The starting design was an antibody Fv against Coenzyme PQQ synthesis D from Thermoanaerobacterium, possibly a single domain of that protein. All structures and effects described here were computed, with predicted interfaces compared against one another and nothing measured.

Target: MRYKKNNYVFIRKENDEEYLLYNSKKNETLLMNDIGYIIFEFAIKYENLDDIIYNVCKFTGDDIDSAKYTIKNFIDELIDKEIIIKVEKYE

Starting design: VH: EVQLVESGGGLMRPGGSLKLSCAASGFTFGKYIMSWVRQTPEKRLEWVAYINKDGDNTYYADTEKGRFTISRDNAKNTLYLQLSSLKIEDTAMYYCVRYQLSELTLKYWGQGTSVTVSS VL: DIKMTQSPSSMYASLGERVTFTCKASQDVDNYLSWFQQRPGKSPKTLIYRASSLADGVPSRFSGSGSGQDYSLTISSLEYEDMGVYFCLQLEDYPLTFGGGTKLELK

Predicted complex (target, then binder):
Amino acid sequence: MRYKKNNYVFIRKENDEEYLLYNSKKNETLLMNDIGYIIFEFAIKYENLDDIIYNVCKFTGDDIDSAKYTIKNFIDELIDKEIIIKVEKYE
Amino acid sequence: EVQLVESGGGLMRPGGSLKLSCAASGFTFGKYIMSWVRQTPEKRLEWVAYINKDGDNTYYADTEKGRFTISRDNAKNTLYLQLSSLKIEDTAMYYCVRYQLSELTLKYWGQGTSVTVSS
Amino acid sequence: DIKMTQSPSSMYASLGERVTFTCKASQDVDNYLSWFQQRPGKSPKTLIYRASSLADGVPSRFSGSGSGQDYSLTISSLEYEDMGVYFCLQLEDYPLTFGGGTKLELK
Repeated sequence: MRYKKNNYVFIRKENDEEYLLYNSKKNETLLMNDIGYIIFEFAIKYENLDDIIYNVCKFTGDDIDSAKYTIKNFIDELIDKEIIIKVEKYE
Repeated sequence: EVQLVESGGGLMRPGGSLKLSCAASGFTFGKYIMSWVRQTPEKRLEWVAYINKDGDNTYYADTEKGRFTISRDNAKNTLYLQLSSLKIEDTAMYYCVRYQLSELTLKYWGQGTSVTVSS
Repeated sequence: DIKMTQSPSSMYASLGERVTFTCKASQDVDNYLSWFQQRPGKSPKTLIYRASSLADGVPSRFSGSGSGQDYSLTISSLEYEDMGVYFCLQLEDYPLTFGGGTKLELK
């Protein structure tokens, strides 16, 4: 299952700890931390949840079994808030 | 302001042991992955070790495996590198380095502490 | 281990000149590549991350490019303070590995 950034979402790095996300369609602002940003980037880079989790943990150094729940829940939040949106199957 | 201050370097004989420290300030230390990088007298940069934010996972360069131990004390905002069984080729400037996950890079470097191993 | 090759080992350039550094990886590093500057007597300083992103506080005359195995750092117009050694680093896989560096000297 592949996702892409919602075209109505704009991202600005505020500092080392904070990324500002503005959804212009919903007129909503969200803050994301350092690990949240890398989860977001990998969620649109990789085609399946297992690859996303593997690659996030490769760079965080976290144990996959310990972290997979948190990563999955954050990806579900990104989908729910329309930060990322589904791409058609044949893509 | 992010600051990383290394200490504990010195002149050692081969086979000796030394513990390096890095005092961190200006950021929430326990949120960051840390590394040690060394610079040889020939000016080559060599990555030494990596430790995750909680200190429960560590990675080492192959040549240092089994001789060096990276550790951290998040309550004291301090990163450590235990050097054991020192060799002449371990002579280098040792840098404490903060990894930035969202940038996938070594973002901040200390000023270094010098280790010299000679007979 | 991923080998990083920088060439040449040193170069001379004049103030205002366009300067390009190259870095070649032994395998695809997927743009997980950083560039560092080390001025004489100083610690390394991060210039570029993710192949092309400019680190905070770095002048806009610096830029990074490349993909796959081949990467470049460019100074659009050389200034006196740009003297030093430039290193690349791959962060695709452990162990993290640096290139051997390129020393930039002013004419």

Numbering runs sequentially along each chain, and binder residues are labelled heavy or light. CDR-H3 sat at the centre of the interface. Heavy Leu101 and Leu104 lay against a hydrophobic patch formed by target Ile35, Ile38 and Phe59, while heavy Gln100 and Ser102 hydrogen bonded to target Asp34. CDR-H1 met target Glu17, and CDR-H2 followed the target backbone from Phe59 to Gly61. The light chain formed salt bridges with target Lys13, Glu41, Lys45 and Lys58. Each variant was built on and compared with the incumbent, the best design so far.

## Variant 1

Heavy p.Ile33Tyr/p.Tyr50Ile with light p.Tyr32Asp/p.Leu91Ile was evaluated for its effect on binding, and the prediction was roughly neutral. Heavy Tyr33 added a hydrogen bond to the backbone of target Thr60, but heavy Ile50 gave up the tyrosine's backbone bonds to target Phe59, Thr60 and Gly61. Light Asp32 lost the bond to target Lys45 and, like light Ile91, only grazed target Phe59. Gains and losses may have cancelled, and the starting design remained the incumbent.

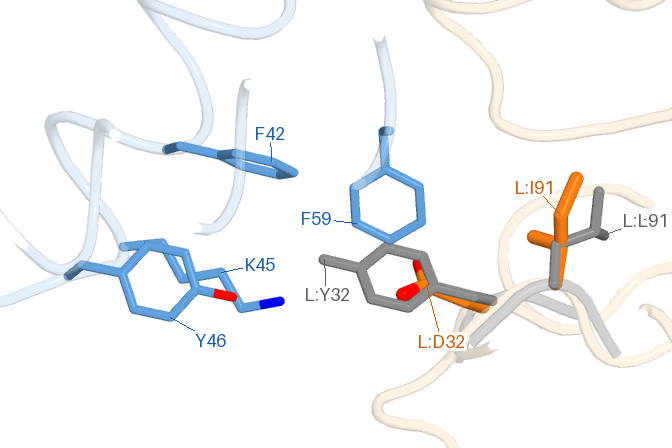
Light p.Tyr32Asp/p.Leu91Ile near target Lys45 and Phe59, with old side chains gray, new ones orange and target residues blue. Only one of the repeated predictions is pictured each time, with dashes for its possible hydrogen bonds; the discussion ignores those that don't recur across predictions.

## Variant 2

Relative to the incumbent, heavy p.Tyr32Arg with light p.Glu92Tyr made the predicted interaction neither stronger nor weaker. In CDR-H1, heavy Arg32 replaced a hydrogen bond and packing at target Glu17 with salt bridges to target Glu17 and Asp34. In CDR-L3, light Tyr92 kept the backbone bond to target Lys58 but lost the salt bridge, possibly offsetting that gain. Neither mutation was kept.

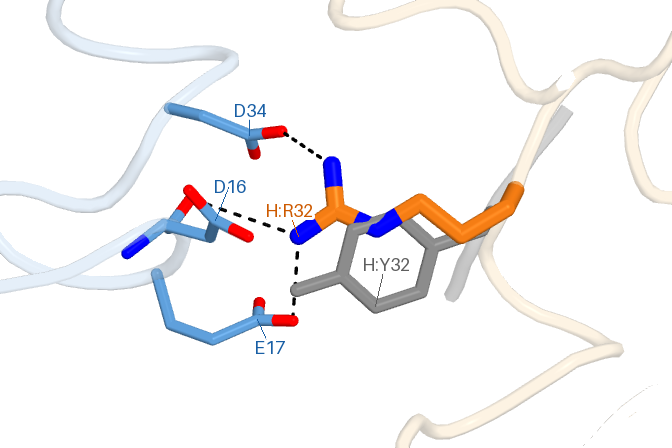
Heavy p.Tyr32Arg with target Asp16, Glu17 and Asp34.

## Variant 3

For heavy p.Lys31Arg/p.Tyr32Phe/p.Ile33Val/p.Ser102Arg, the forecast was a binder likely tighter than the incumbent. Heavy Arg31 formed a salt bridge with target Glu17, which the lysine had hardly reached. Heavy Phe32 still leaned on that glutamate without the hydrogen bond, and heavy Val33 preserved the packing on target Thr60. Heavy Arg102 lost the serine's side-chain bonds but lay against target Tyr19 and Tyr37, as arginine often does with aromatic rings. No one mutation could be credited, and all four were carried forward.

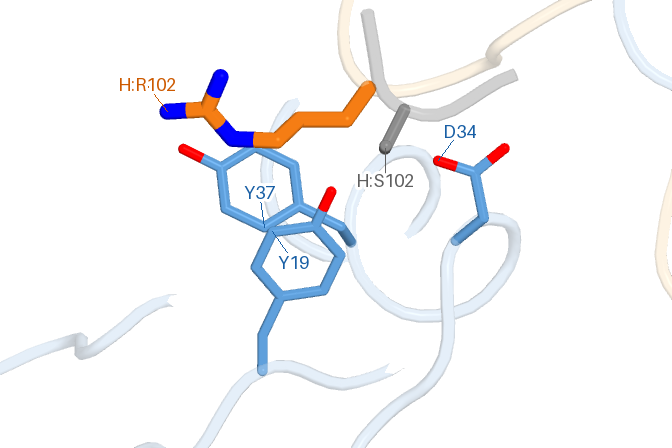
Heavy p.Ser102Arg with target Tyr19, Asp34 and Tyr37.

## Variant 4

The binder carrying light p.Tyr32Val/p.Leu91Ile outperformed the incumbent in predicted binding. Light Val32 gave up the hydrogen bond to target Lys45 but stayed against target Phe59, and light Ile91 now packed on that ring too. Light Ile91 had only grazed it in variant 1, alongside light Asp32, so a small nonpolar neighbour may have helped, although the heavy chains also differed. This pair joined the incumbent.

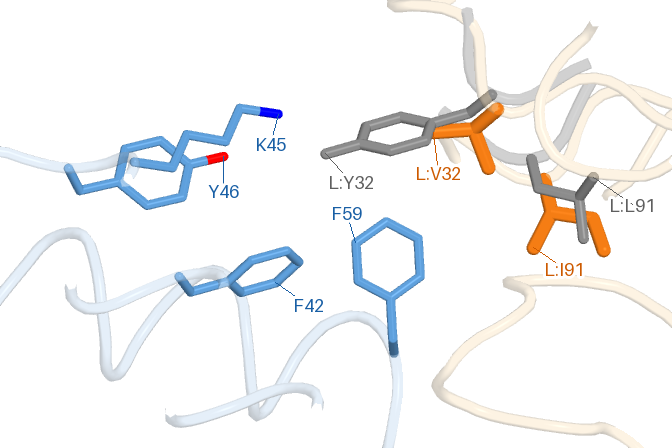
Light p.Tyr32Val/p.Leu91Ile with target Phe42, Lys45, Tyr46 and Phe59.

## Variant 5

Heavy p.Asn52Arg/p.Gln100Asn/p.Leu101Phe/p.Arg102Phe was assessed, and the predicted effect on binding was strongly unfavorable. The complex could not be modelled reliably, so the new contacts were unknown. The mutations replaced the CDR-H2 asparagine bonded to target Asp62 and three consecutive CDR-H3 residues bonded to target Asp34. Added bulk may have crowded the centre, and the variant was dropped.

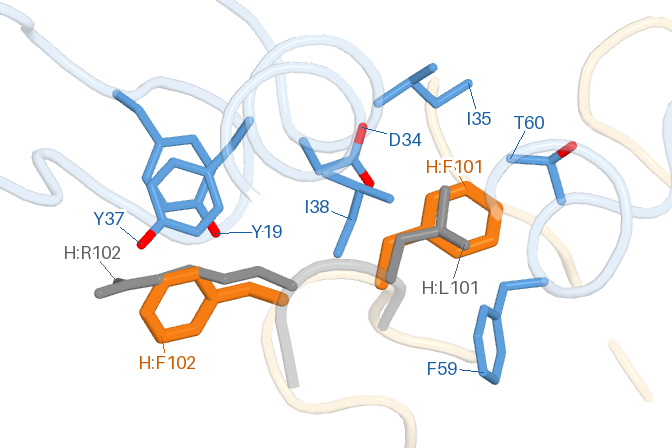
Heavy p.Leu101Phe/p.Arg102Phe with target Tyr19, Asp34, Ile35, Tyr37 and Phe59.

## Variant 6

Against the incumbent, heavy p.Arg31Pro/p.Arg102Ser left the modelled interaction about as strong as before. Heavy Pro31 lost the salt bridge to target Glu17. Heavy Ser102 recovered its hydrogen bonds to target Tyr19 and Asp34 and still packed on target Tyr19 and Tyr37. Neither arginine therefore seemed indispensable, though both stayed in the incumbent.

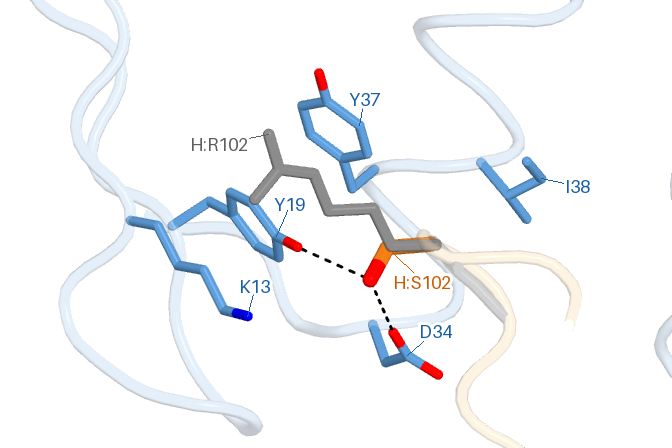
Heavy p.Arg102Ser with target Tyr19, Asp34 and Tyr37.

## Variant 7

Heavy p.Lys53Arg/p.Leu101Asp gave a binder expected to be looser than the incumbent. Heavy Arg53 held its place on target Ile35 and added a salt bridge to target Asp62. Heavy Asp101, however, lost the leucine's packing on target Phe59 and Thr60 and put a negative charge beside target Asp34. That mismatch was the likelier cause, and both mutations were discarded.

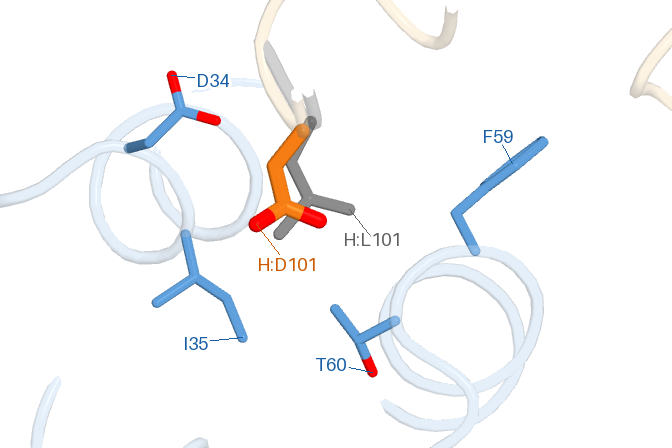
Heavy p.Leu101Asp with target Asp34, Ile35, Phe59 and Thr60.

## Variant 8

Carrying heavy p.Asn52Ser/p.Tyr59Phe, the binder fell far short of the incumbent in predicted binding. The shorter heavy Ser52 lost the hydrogen bond to target Asp62 and scarcely reached target Gly61. Heavy Phe59 still rested on that glycine but had no hydroxyl to bond with its backbone. Two small changes thus stripped polar contacts from the same target loop, and neither was kept.

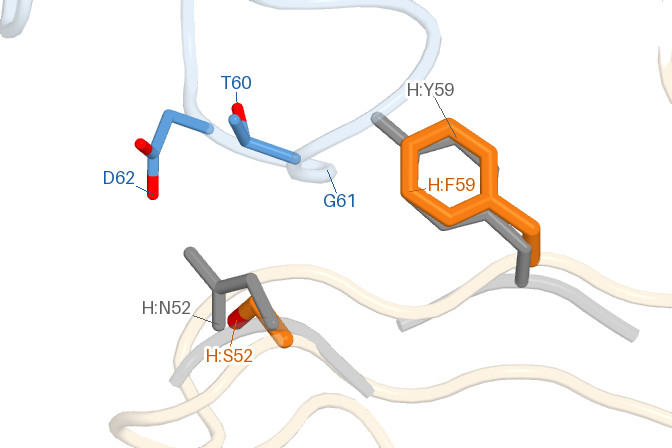
Heavy p.Asn52Ser/p.Tyr59Phe with target Thr60, Gly61 and Asp62.

## Variant 9

Heavy p.Lys53Gln/p.Asn57Asp with light p.Asp30Pro/p.Asp56Tyr was evaluated, and the binding prediction was strongly unfavorable. No dependable placement emerged. The light mutations removed the salt-bridge partners of target Lys45 and Lys13, while the heavy mutations made CDR-H2 more negative near target Asp62 and Asp63. Poorer charge matching was a plausible cause, and the incumbent stood.

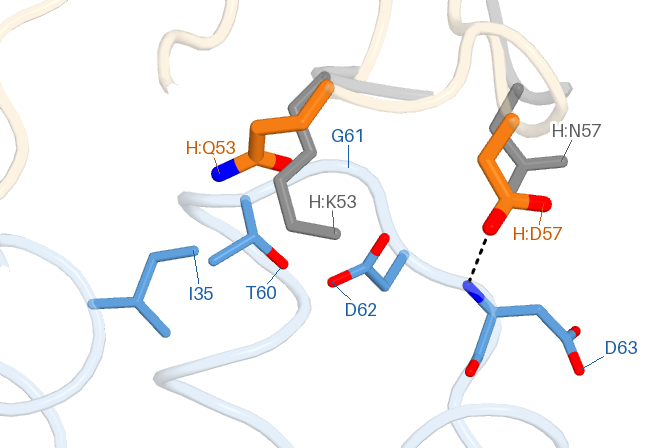
Heavy p.Lys53Gln/p.Asn57Asp with target Ile35, Gly61, Asp62 and Asp63.

## Variant 10

Compared with the incumbent, heavy p.Phe32His/p.Tyr50Asn/p.Asn57Leu/p.Leu104Ile made the predicted interaction much weaker. Heavy His32 and Ile104 kept their predecessors' packing partners, but heavy Asn50 no longer reached the target. Heavy Leu57 exchanged a bond to the target Gly61 backbone for contact with target Asp62 and Asp63, poor company for a hydrophobic side chain. Heavy Leu101 also lost its backbone bond to target Asp34. The blame could not be apportioned, and the set was dropped.

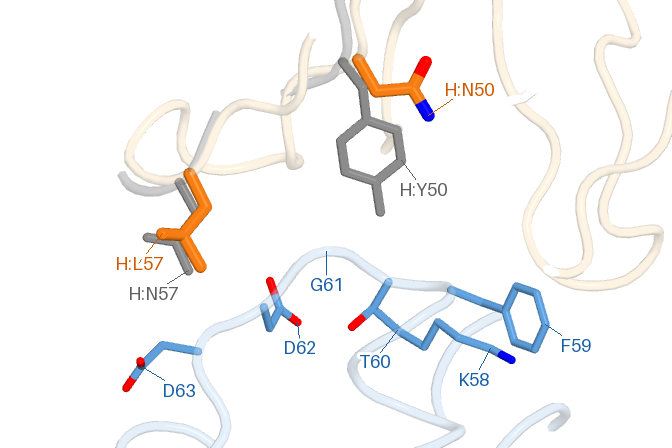
Heavy p.Tyr50Asn/p.Asn57Leu with the target stretch from Lys58 to Asp63.

## Variant 11

For heavy p.Tyr99Ala with light p.Tyr94Thr, the prediction was tighter binding than the incumbent's. The tyrosines had only brushed target Phe59 and Lys58, respectively, and neither replacement made steady contact. Heavy Tyr50 moved its backbone partner from target Phe59 to Lys58, while heavy Arg98 lost its salt bridge to target Asp16. These contacts did not explain the gain, though shedding bulk may have eased the fit. Both mutations were carried forward.

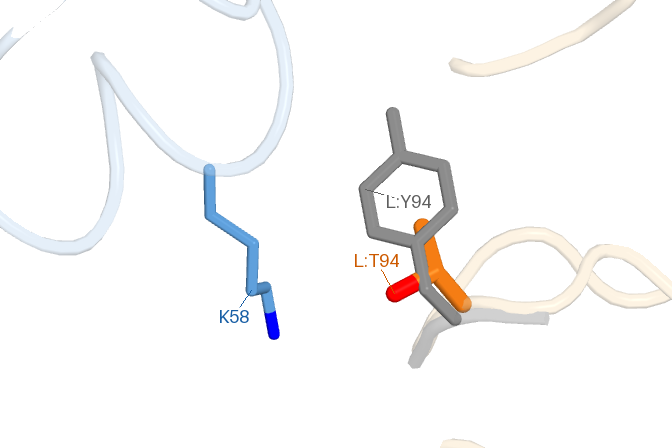
Light p.Tyr94Thr with target Lys58.

## Variant 12

The binder with heavy p.Lys53Gln/p.Tyr59Val/p.Arg98Leu/p.Leu104Phe greatly underperformed the incumbent in predicted binding. Its position on the target was uncertain. Heavy Val59 could not offer the tyrosine's bond to target Gly61, and heavy Phe104 may have been too large for the leucine's seat on target Ile38 and Phe59. Two positive charges facing an acidic surface also disappeared. None of the mutations was retained.

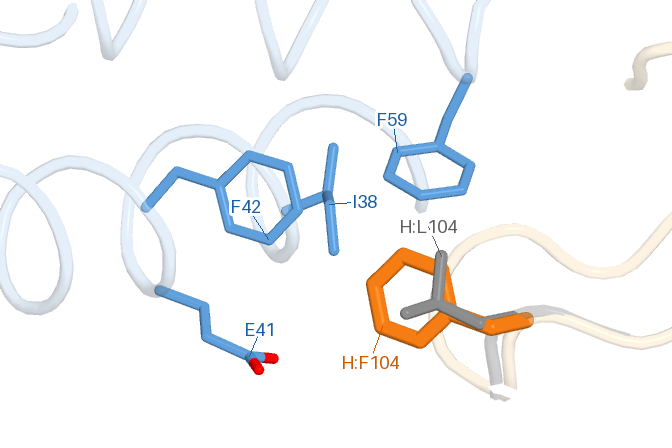
Heavy p.Leu104Phe, laid onto the earlier design's pose, with target Ile38, Glu41, Phe42 and Phe59.

## Variant 13

Heavy p.Tyr50Ala/p.Tyr59His was examined for its effect on binding, and the computed call was about neutral. Heavy Ala50 lost the bond to the target Lys58 backbone, suggesting, as in variant 1, that this tyrosine was replaceable. Heavy His59 preserved both the packing and the backbone hydrogen bond at target Gly61, consistent with a polar ring standing in for tyrosine. The incumbent was unchanged.

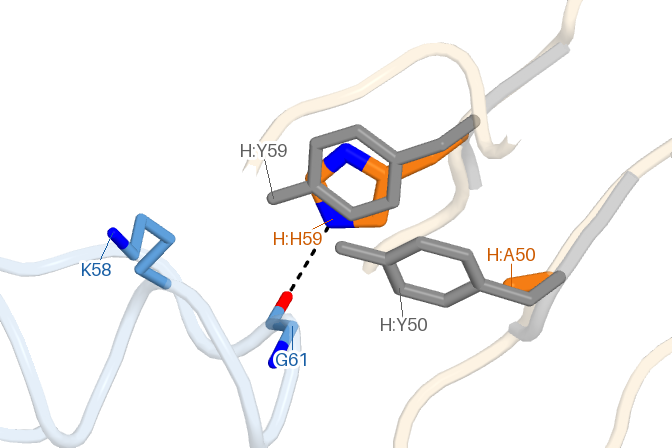
Heavy p.Tyr50Ala/p.Tyr59His with target Lys58 and Gly61.

## Variant 14

Relative to the incumbent, heavy p.Asn52Asp/p.Leu104Ile made the modelled interaction far weaker. Heavy Asp52 replaced a hydrogen bond to target Asp62 with a like-charge encounter, and heavy Asn57 lost its bond to target Gly61. Repulsion was the readiest explanation. Heavy Ile104 still packed on target Ile38 and Phe59, but it had also appeared in variant 10 and could not be cleared. The pair was discarded.

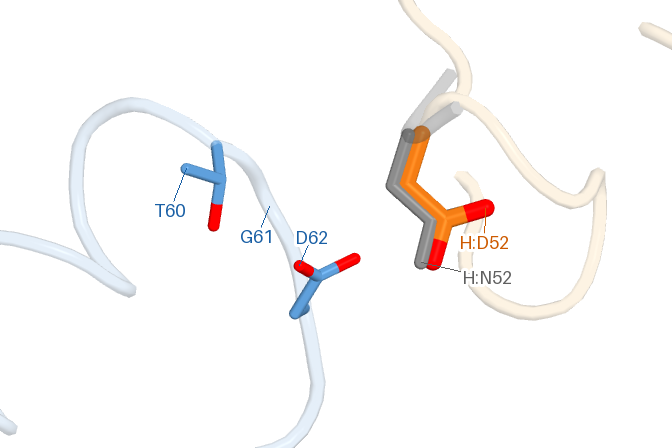
Heavy p.Asn52Asp with target Thr60, Gly61 and Asp62.

## Variant 15

Heavy p.Phe32Pro/p.Tyr59Gly yielded a binder predicted to be much looser than the incumbent. Heavy Pro32 abandoned the ring's packing on target Glu17 and Asp34, and heavy Gly59 lost its hold on target Gly61. Proline and glycine may also have altered the backbone of these loops. Neither was carried forward.

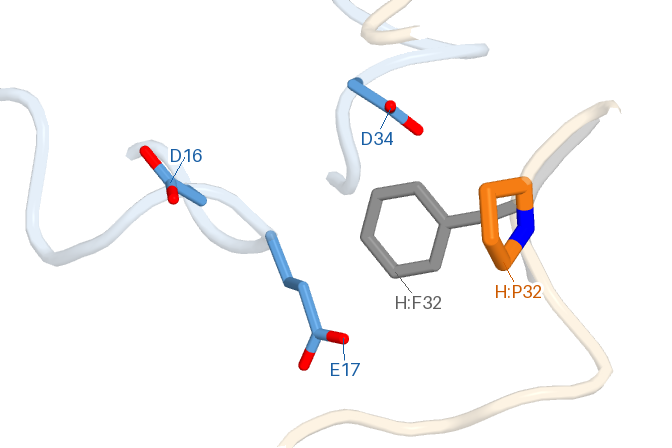
Heavy p.Phe32Pro with target Asp16, Glu17 and Asp34.

## Variant 16

With heavy p.Phe27Tyr/p.Phe32Ile/p.Tyr59Ile/p.Arg102Leu, the binder trailed the incumbent by a wide margin in predicted binding. Heavy Tyr27, Ile32 and Ile59 made no steady contact, and heavy Thr28 lost its bonds to target Glu17. Heavy Leu102 packed on target Tyr19, Asp34, Tyr37 and Ile38, but its backbone bond to target Asp34 was gone. The broader packing apparently did not compensate, and the variant was dropped.

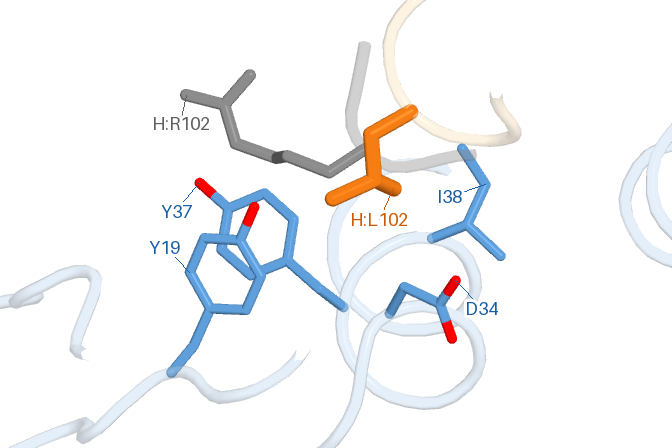
Heavy p.Arg102Leu with target Tyr19, Asp34, Tyr37 and Ile38.

## Final design and target preferences

The best design was variant 11, which had a confidently modelled interface and was predicted to bind far better than the start. It carried heavy p.Lys31Arg/p.Tyr32Phe/p.Ile33Val/p.Tyr99Ala/p.Ser102Arg and light p.Tyr32Val/p.Leu91Ile/p.Tyr94Thr.

Final design: VH: EVQLVESGGGLMRPGGSLKLSCAASGFTFGRFVMSWVRQTPEKRLEWVAYINKDGDNTYYADTEKGRFTISRDNAKNTLYLQLSSLKIEDTAMYYCVRAQLRELTLKYWGQGTSVTVSS VL: DIKMTQSPSSMYASLGERVTFTCKASQDVDNVLSWFQQRPGKSPKTLIYRASSLADGVPSRFSGSGSGQDYSLTISSLEYEDMGVYFCLQIEDTPLTFGGGTKLELK

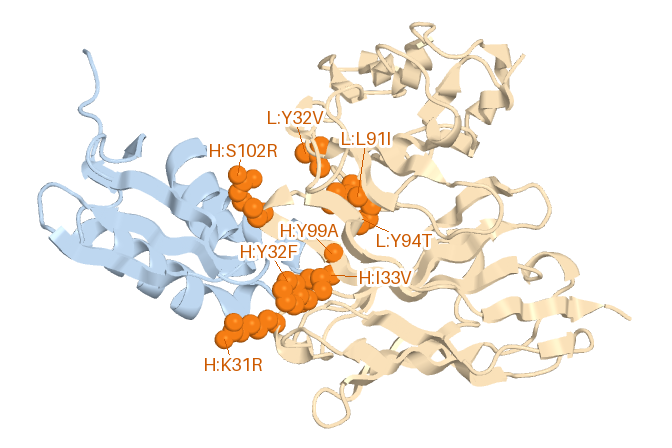
The whole final complex, with the target pale blue, the binder pale orange and side chains that differ from the start as orange spheres.

Mutations always came in groups, so preferences at single positions were inferred. At the centre, the predictions favored leucines at heavy 101 and 104 over target Ile35, Ile38 and Phe59, supported by small aliphatic residues at light 32 and 91. Heavy Gln100 and the backbone of heavy 101 and 102 bonded to target Asp34, with either arginine or serine suiting heavy 102.

At target Gly61 and Asp62, the predictions favored hydrogen-bond donors: asparagine at heavy 52 and 57, and tyrosine or histidine at heavy 59. Target Glu17 was well served by heavy Arg31 and Phe32, while acidic light chain residues matched the target's lysines. Heavy 50 tolerated isoleucine or alanine, and heavy 99 and light 94 did better when trimmed together.

The changes to avoid, by these predictions, were acidic side chains beside target Asp34 or Asp62, loss of the hydrogen bonds to the target Gly61 loop, and replacements at heavy 32 that no longer reached target Glu17.